Mutating an antibody Fv against the chaperone NapD

The target is the chaperone NapD from Betaproteobacteria: MNIFSMVIRAVPDHMEDVKAAVLAVPGVELHLEHEGRLIITIEDVPGVRSSDLLKQIQDIPHIASATLAYEYCDEEMPPPPSVKSKKSEERLS

The starting Fv, numbered sequentially along each chain, is: VH: QVQLVQSGAEVKKPGASVKVSCKAFGYTFTDKPIHWVRQAPGQGLEWVGWIIPDRGGTNYAQKFQGRVTMTRDTSISTAYMELSRLRSDDTAVYYCARFEMIYLKFDIWGQGTMVTVSS VL: DIQMTQSPSSVSASVGDRVTIACRASESVHEELNWYQQRPGKAPQLLIYAADSLESGVPSRFSGSGSGTDFTLTINSLQPEDFATYYCQQAQQQPTTFGGGTKLEIK

The predicted pose of the binder on its target:
């Protein structure tokens, strides 16, 4: 039900560490990586509120900034499909 | 070639409504949020709200809650802002702006739509 | 909400001068600060994003610096077209907020 869109900046030279840690958080999908910035979405997973997942993200070492771009809370609206996650993974390879 | 083109100036009486359009050219309209920002004569910039064109989700500044409605028509790449129960202090130029999410910036602005509210 | 304070509110300068404009946030915005130029009767145009990154097509006489709460826009060797109003904007936290503007006038 809750979906957060965030922009994550990594401290220089720590992009791969930060990316790996961010992608290990449940409910996270990567949409784009560009010039030290990650665009992710975080959605509810069974038994964990997305607000708690946000805190896990914010506590990851070597994040230079973590900016909530949009918060999407709609009991009657399904979460948006993650169309860009495969495209972002290709750019990472 | 990327641009936002807004509808023309409007003159309204207090209590009326106005609907401003913002048509996108040169990019995929559903890929980027549209924000609305207004500027009263001689004043600074004031954020009104945003719409996500893909799903139609919106968020409005508290000041405008209950008076503003943002919509879009993806078939013609157009965003709309409607402001109701107009009063004289709603006189302003209303801008739409494209939000670039990777750098959190307003990189493309419409030309502005003057809305004048007078008796 | 994060309050953005610009100073000075206006400045008079001559062509060729170097001008600095300050912007202060009420709490840290990290590097998520943008600068816009607004010429009279025109829409704002993006100059600087992420505190110090120059938008494509913006002349190199514009530069930004700062992080956290204190930011500066610098214009080196002013040109006639630079006489405009300048706004900072924080993008760290919703709602996004703008500074009150700095009007740059010809002396």
């Amino acid at each position: 039900m809750n979906i957060f869109s965030m922009v994550i900046r990594a401290v220089p030279d720590h992009m791969e560490d930060v990316k790996a840690a961010v992608l290990a958080v449940p409910g996270v999908e990567l949409h784009l990586e560009h010039e030290g910035r990650l665009i992710i979405t975080i959605e509810d997973v069974p038994g964990v509120r997305s607000s708690d997942l946000l805190k896990q993200i914010q506590d990851i070492p070597h994040i230079a900034s973590a900016t909530l771009a949009y918060e999407y809370c709609d009991e009657e609206m399904p979460p948006p499909p993650s169309v860009k996650s495969k495209k972002s993974e290709e750019r990472l390879s | 070639q990327v641009q936002l083109v807004q509808s023309g100036a409007e003159v309204k009486k207090p209590g009326a409504s106005v609907k401003v359009s913002c048509k996108a050219f040169g990019y995929t309209f559903t890929d980027k949020p549209i924000h609305w920002v207004r500027q009263a004569p001689g004043q600074g910039l004031e954020w009104v709200g945003w719409i996500i064109p893909d799903r139609g989700g919106t968020n409005y500044a508290q000041k405008f809650q209950g008076r503003v409605t943002m919509t879009r028509d993806t078939s013609i790449s157009t965003a709309y802002m409607e402001l109701s129960r107009l009063r004289s202090d709603d006189t302003a130029v209303y801008y739409c702006a494209r939000f670039e999410m990777i750098y959190l910036k307003f990189d493309i602005w419409g030309q502005g739509t003057m809305v004048t509210v007078s008796s | 909400d994060i309050q953005m304070t610009q100073s000075p509110s206006s400045v008079s300068a001559s062509v060729g001068d170097r001008v600095t404009i300050a912007c202060r946030a009420s709490e840290s915005v990290h590097e998520e600060l943008n600068w816009y130029q607004q010429r009279p009767g025109k829409a704002p145009q993006l100059l600087i994003y992420a505190a110090d990154s120059l938008e494509s097509g913006v002349p190199s006489r514009f530069s930004g610096s700062g992080s956290g709460t204190d930011f500066t826009l610098t214009i080196n060797s002013l040109q006639p077209e630079d006489f405009a109003t300048y706004y900072c904007q924080q993008a760290q936290q919703q709602p996004t907020t703008f500074g009150g503007g700095t009007k740059l006038e010809i002396k």

All structures and effects on binding described here come from a model, and nothing has been measured in an assay.

The first variant, VH I52L, is a better predicted binder than the starting Fv. Isoleucine at this CDR-H2 position rests against target Y70, whereas leucine touches both Y70 and Y72. VH M101 also picks up contacts with target V7 and A69. Since the two side chains are the same size, the benefit probably comes from shape, with leucine branching farther from the backbone. This variant becomes the baseline.

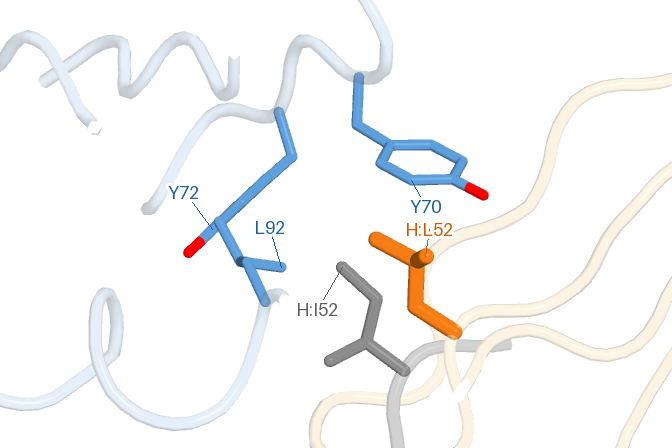
VH I52L beside target Y70 and Y72, with the old side chain in gray, the new one in orange and target residues in blue. Here and below, any dashes link polar atoms that lie close in one sampled model; some don't hold up in repeat predictions, and the text doesn't count them.

The same exchange in CDR-H3, VH I102L, leaves predicted affinity about level with the baseline. Either residue nestles among target L32, H34, R37 and I39 and makes a backbone hydrogen bond to R37. This site seems to accept a medium aliphatic side chain wherever it branches. The baseline keeps I102.

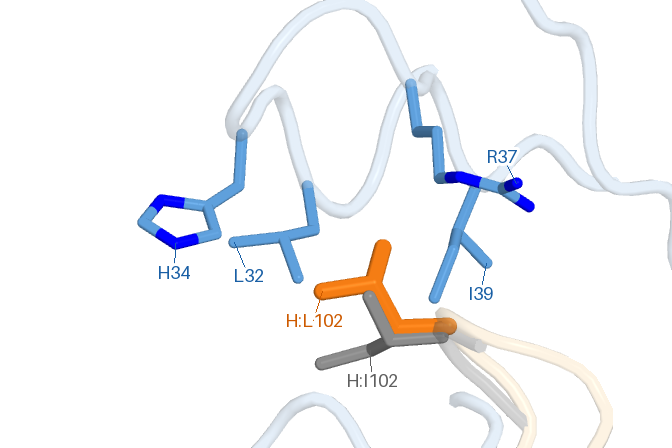
VH I102L among target L32, H34, R37 and I39, with the old binder laid onto the new pose.

With VH I102W, predicted affinity is far lower. The model cannot place this Fv on the target reliably, so there are no new contacts to examine. A likely explanation is that the indole is too bulky for the space isoleucine fills beside target L32 and I39.

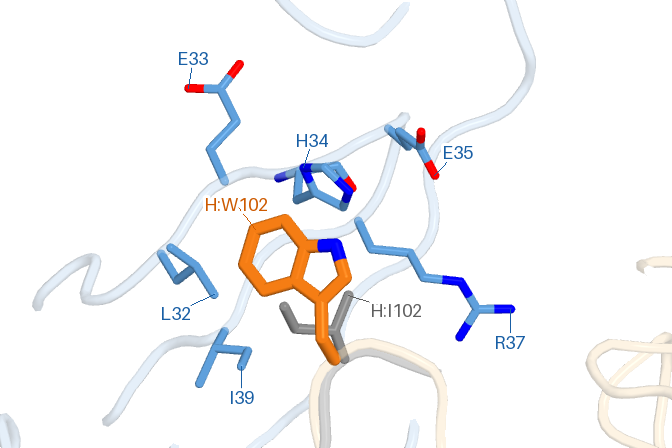
VH I102W overlaid on the baseline pose, near target L32, H34, R37 and I39.

One residue along, VH Y103I makes a much poorer predicted binder. The tyrosine lies against target H34 and R37 and hydrogen bonds to E35, while the variant has no dependable binding mode. Flat rings pack well against histidine and arginine, and a branched aliphatic side chain may be unable to supply that surface.

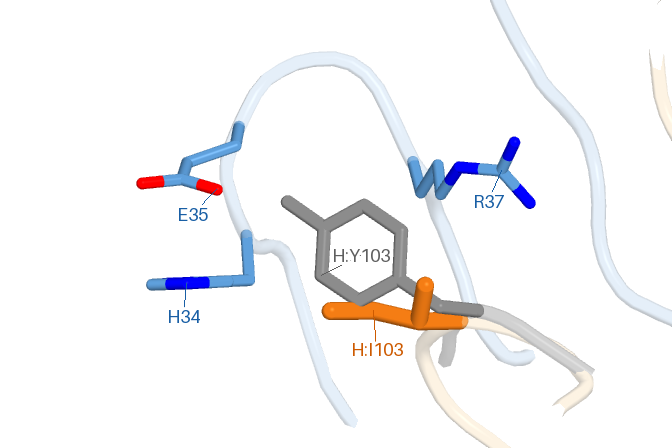
VH Y103I overlaid on the baseline pose, near target H34, E35 and R37.

The next variant pairs VH F99V in CDR-H3 with VL E31Q in CDR-L1, and predicted affinity is essentially unchanged. Valine only grazes target Y70, where phenylalanine packed against it. Glutamine stays against target R9 but replaces the salt bridge with a hydrogen bond. Elsewhere, VH M101 loses target V7 and A69, VH L104 reaches A69, and VL Q92 adds a backbone hydrogen bond to target T67. Gains and losses may cancel, and neither mutation is carried forward.

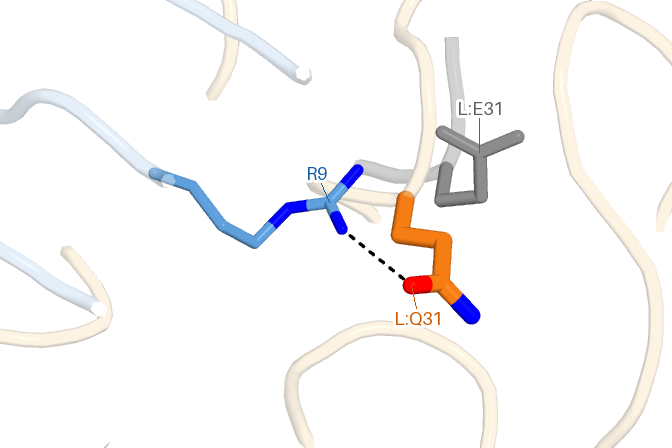
VL E31Q beside target R9.

Predicted affinity is higher with VH Y103W. Tryptophan preserves the packing on target H34 and R37, and it lies against E35 where tyrosine offered a hydrogen bond. Together with the isoleucine result, this suggests that an aromatic face matters more here than that polar bond. W103 joins L52 in the baseline.

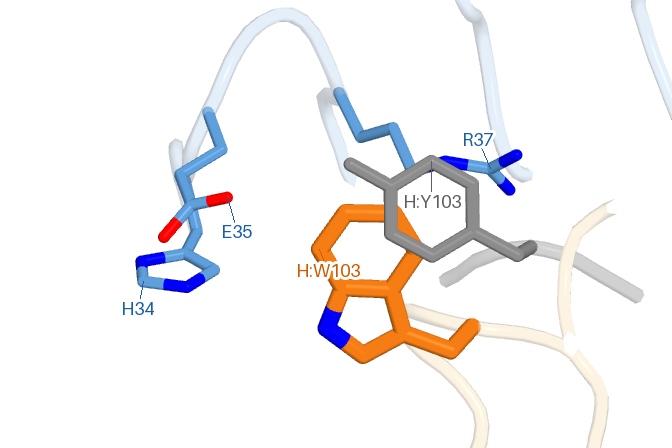
VH Y103W beside target H34, E35 and R37.

In CDR-L1, VL H30Y gives a poorer predicted binder. Both rings touch target S65, and the one contact lost is elsewhere, between VH M101 and target S5. The contacts do not clearly account for the drop. Histidine stays.

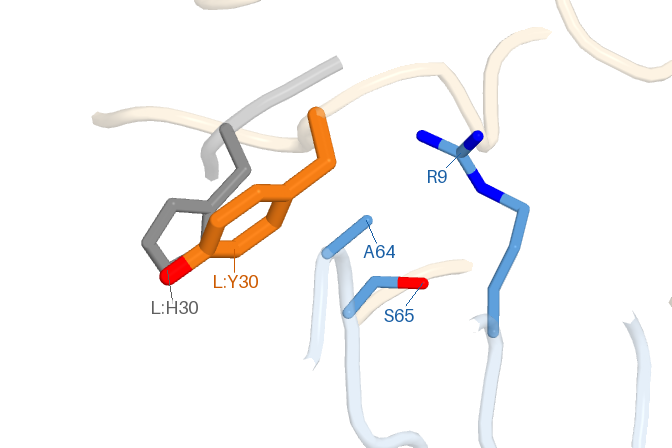
VL H30Y near target R9, A64 and S65.

Combining VH I102A with VL E32Y in CDR-L1 lowers predicted affinity sharply. In the baseline, VL E32 forms salt bridges with target R9 and R37 and a hydrogen bond to S65, while VH I102 covers the patch around target L32 and I39. The variant yields no trustworthy complex. Alanine removes most of a hydrophobic side chain, and tyrosine removes the charge that complements the arginines. Either could be responsible, and this variant cannot separate them.

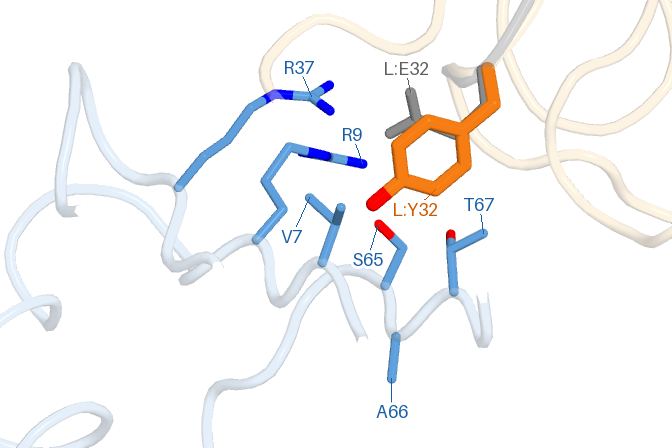
VL E32Y overlaid on the baseline pose, near target R9, R37 and S65.

VH W103F is about as good a predicted binder as the baseline. Phenylalanine meets target H34, E35 and R37 just as tryptophan does, so a single ring without a polar group appears sufficient. The earlier gain over tyrosine is therefore hard to attribute to size alone. The baseline retains W103.

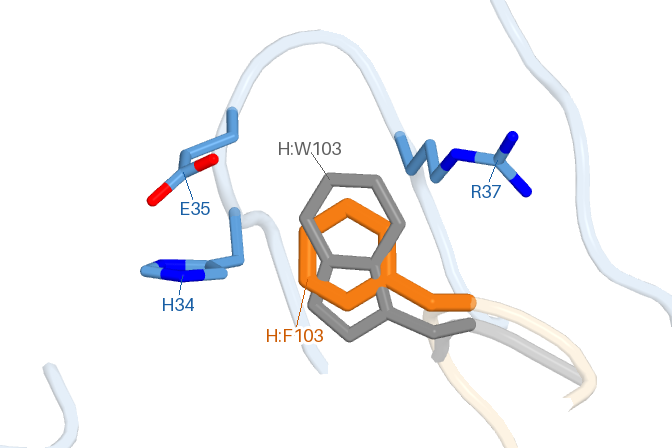
VH W103F beside target H34, E35 and R37.

Together, VH M101V in CDR-H3 and VL E31A make a better predicted binder. Methionine spreads across target S5, V7, I39, A69 and Y70, of which valine keeps only I39. Alanine gives up the salt bridge to target R9 and hardly reaches that residue. Target Y70 also loses its hydrogen bond with VH H35 and its packing with VH F99, and VL E32 no longer bonds to target S65.

These losses do not explain the improvement. Valine has less flexibility to give up on binding than methionine, which might help, but neither mutation can be credited alone. Both enter the baseline.

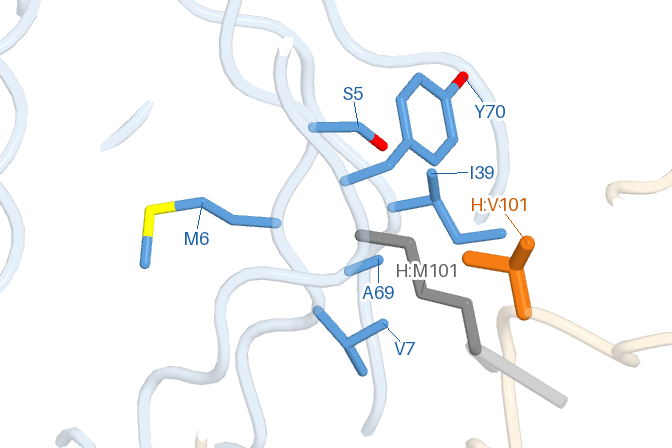
VH M101V near target S5, V7, I39, A69 and Y70.

A double mutation within CDR-H3, VH F99S with VH V101W, has far lower predicted affinity. In the current baseline, F99 makes no persistent contact with the target, and V101 touches target I39. The model finds no convincing placement for the variant. Tryptophan may crowd the interface, or serine may deprive the loop of internal support from the phenylalanine ring, or both.

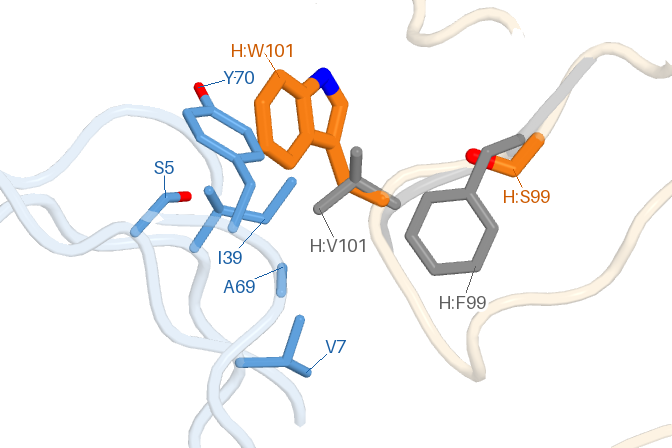
VH F99S and V101W overlaid on the baseline pose, near target V7, I39 and Y70.

VH V101D, made alone, is a much poorer predicted binder. Where valine packed against target I39, aspartate only brushes V7 and I39. The Fv shifts on the target, and VH W103 loses contact with target H34. A carboxylate is costly to pull out of water, and these nonpolar neighbors probably offer nothing in return.

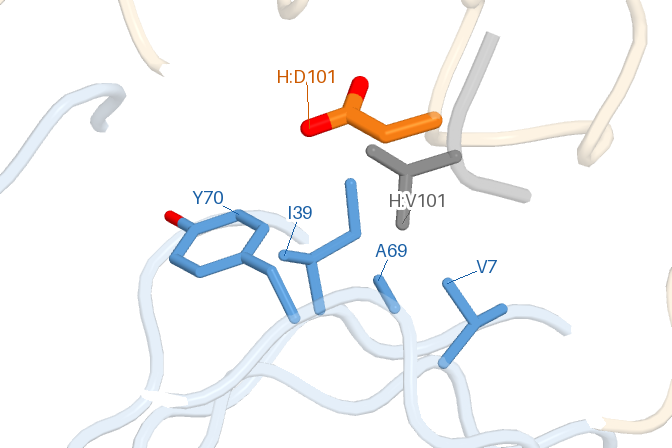
VH V101D near target V7, I39, A69 and Y70.

In CDR-H2, VH W50R lowers predicted affinity. Tryptophan leans on target Y70, whereas arginine instead hydrogen bonds to the backbone of target E71. The new polar bond apparently does not make up for the lost aromatic packing, so W50 remains.

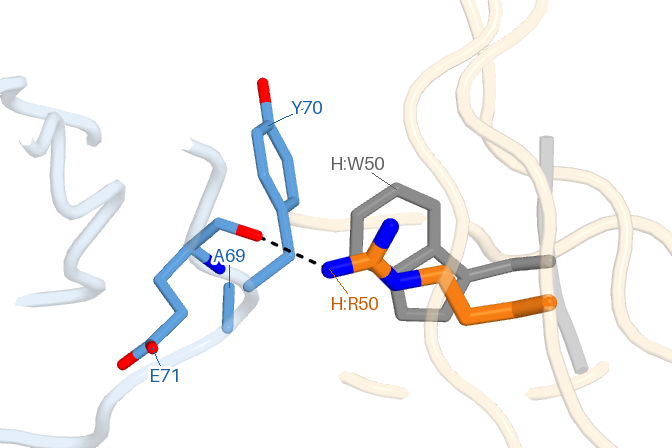
VH W50R near target A69, Y70 and E71.

Farther along that loop, VH G57A produces a better predicted binder. Glycine has no lasting contact with the target, but the methyl group of alanine reaches target Y72, which VH L52 also touches. This added nonpolar contact is a plausible source of the gain, and alanine may also stiffen the loop. A57 is added to the baseline.

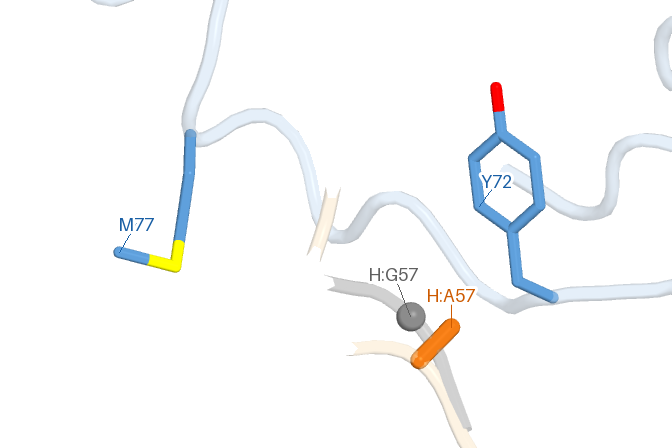
VH G57A near target Y72 and M77.

Predicted affinity falls steeply with VH I102P. Proline retains the packing on target L32 and I39 and the backbone hydrogen bond to R37, but it no longer packs against H34 or R37. Next door, VH V101 trades target I39 for A69 and Y70. The proline ring probably covers too little of the site and may distort the loop, which the surviving hydrogen bond does not seem to offset.

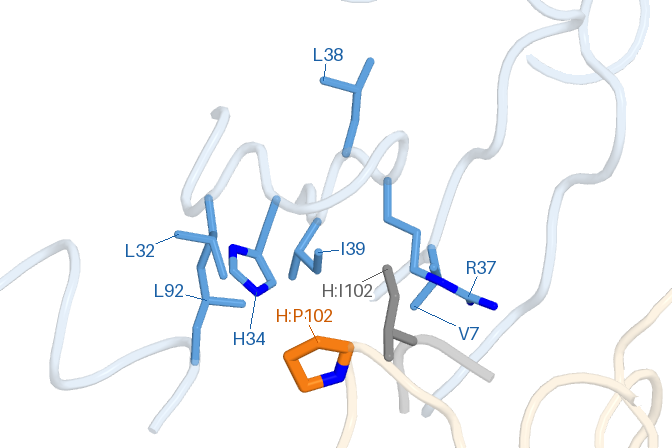
VH I102P among target L32, H34, R37 and I39.

VL A50G, in CDR-L2, is a poorer predicted binder. Alanine makes only glancing contact with target R37, and glycine has no consistent contact at all. Across the interface, VH P33 in CDR-H1 loses its packing on target Y70. So small a local change explains little, though a more flexible backbone could contribute. Alanine is kept.

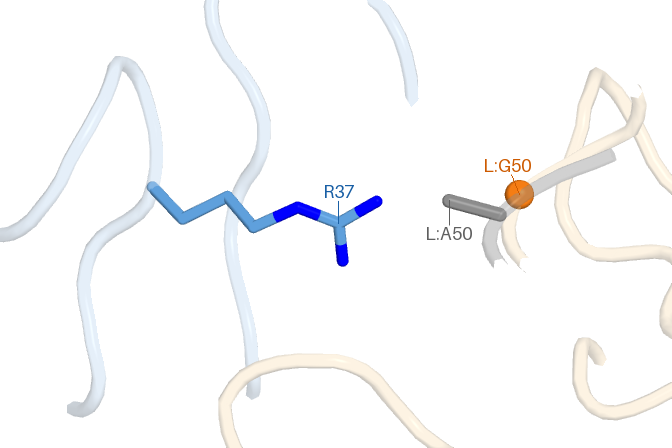
VL A50G near target R37.

With VH L52W, predicted affinity is much lower. Leucine fits against target Y70 and Y72, while the tryptophan variant cannot be docked with any certainty. As isoleucine and leucine are both accommodated here, the large, rigid indole probably exceeds the room available.

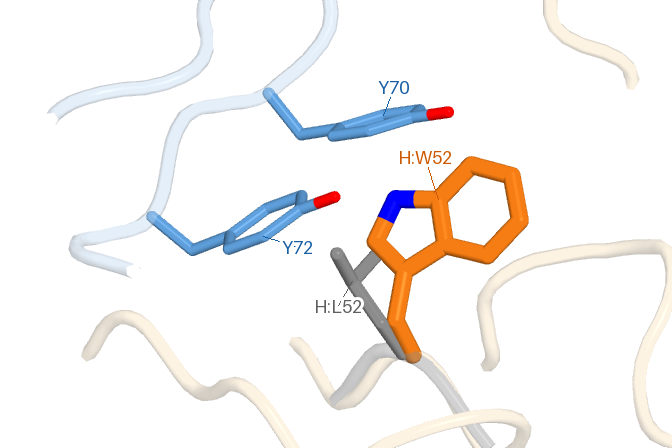
VH L52W overlaid on the baseline pose, near target Y70 and Y72.

In CDR-H3, VL's neighbor across the Fv, VH L104D yields a far poorer predicted binder. Leucine sits against target V7 and T67, and with aspartate the model settles on no reliable complex. As at VH position 101, the likely cost is putting a charge against a largely nonpolar part of the target's strands.

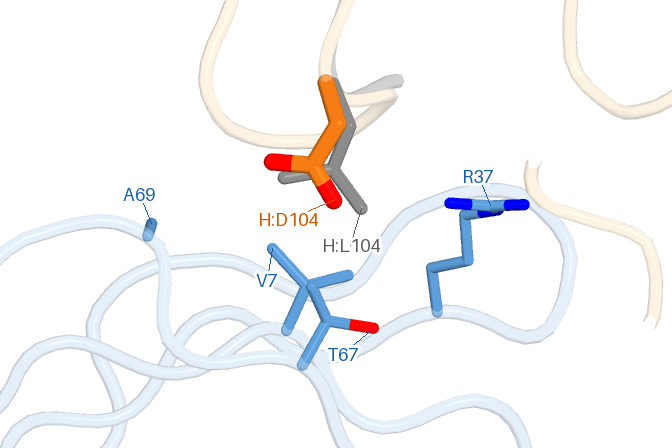
VH L104D overlaid on the baseline pose, near target V7, R37, T67 and A69.

The best design of the series carries VH I52L, G57A, M101V and Y103W together with VL E31A. It is a far better predicted binder than the starting Fv, and its interface is modelled with confidence. Its sequence is: VH: QVQLVQSGAEVKKPGASVKVSCKAFGYTFTDKPIHWVRQAPGQGLEWVGWILPDRGATNYAQKFQGRVTMTRDTSISTAYMELSRLRSDDTAVYYCARFEVIWLKFDIWGQGTMVTVSS VL: DIQMTQSPSSVSASVGDRVTIACRASESVHAELNWYQQRPGKAPQLLIYAADSLESGVPSRFSGSGSGTDFTLTINSLQPEDFATYYCQQAQQQPTTFGGGTKLEIK

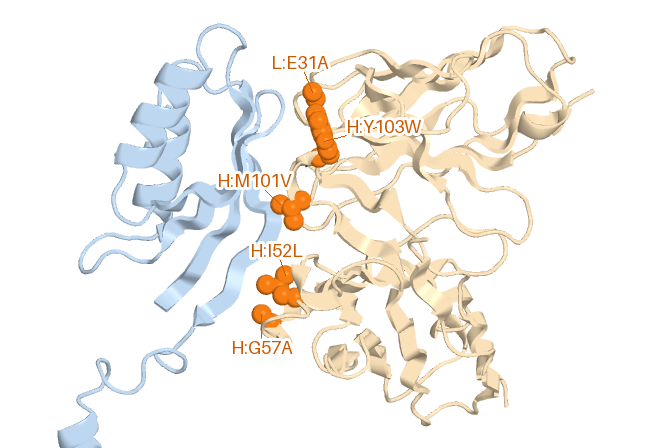
The whole final complex, with the target in pale blue, the Fv in pale orange and side chains that differ from the start as orange spheres.

Against NapD, the predictions favor a hydrophobic CDR-H3 laid across the target's strands. VH position 102 suits isoleucine or leucine, which cover target L32, H34, R37 and I39 while making a backbone hydrogen bond to R37. VH position 103 calls for an aromatic ring against target H34, E35 and R37, preferably tryptophan or phenylalanine. On either side, VH V101 meets target I39 and VH L104 meets target V7 and T67, although the advantage of that valine is seen only in company with VL E31A.

Around target Y70 and Y72, the predictions favor closely fitted nonpolar packing from CDR-H2, with tryptophan at VH 50, leucine at VH 52 and alanine at VH 57, alongside contacts from VH P33 and R55. VL supplies much of the polar interface. Its E32 pairs with target R9 and R37, and its Q92 and Q94 hydrogen bond along the target strand from A66 to A69, though none of these is tested by a mutation of its own. Histidine is preferred to tyrosine at VL 30 and alanine to glycine at VL 50, while the salt bridge from VL 31 appears dispensable.

The predictions argue against aspartate at VH 101 or 104, tryptophan at VH 52 or 102, proline at VH 102, and giving up the aromatic ring at VH 50 or 103. Overall, they favor side chains that match the size and polarity of each patch, even where that means touching less of the target.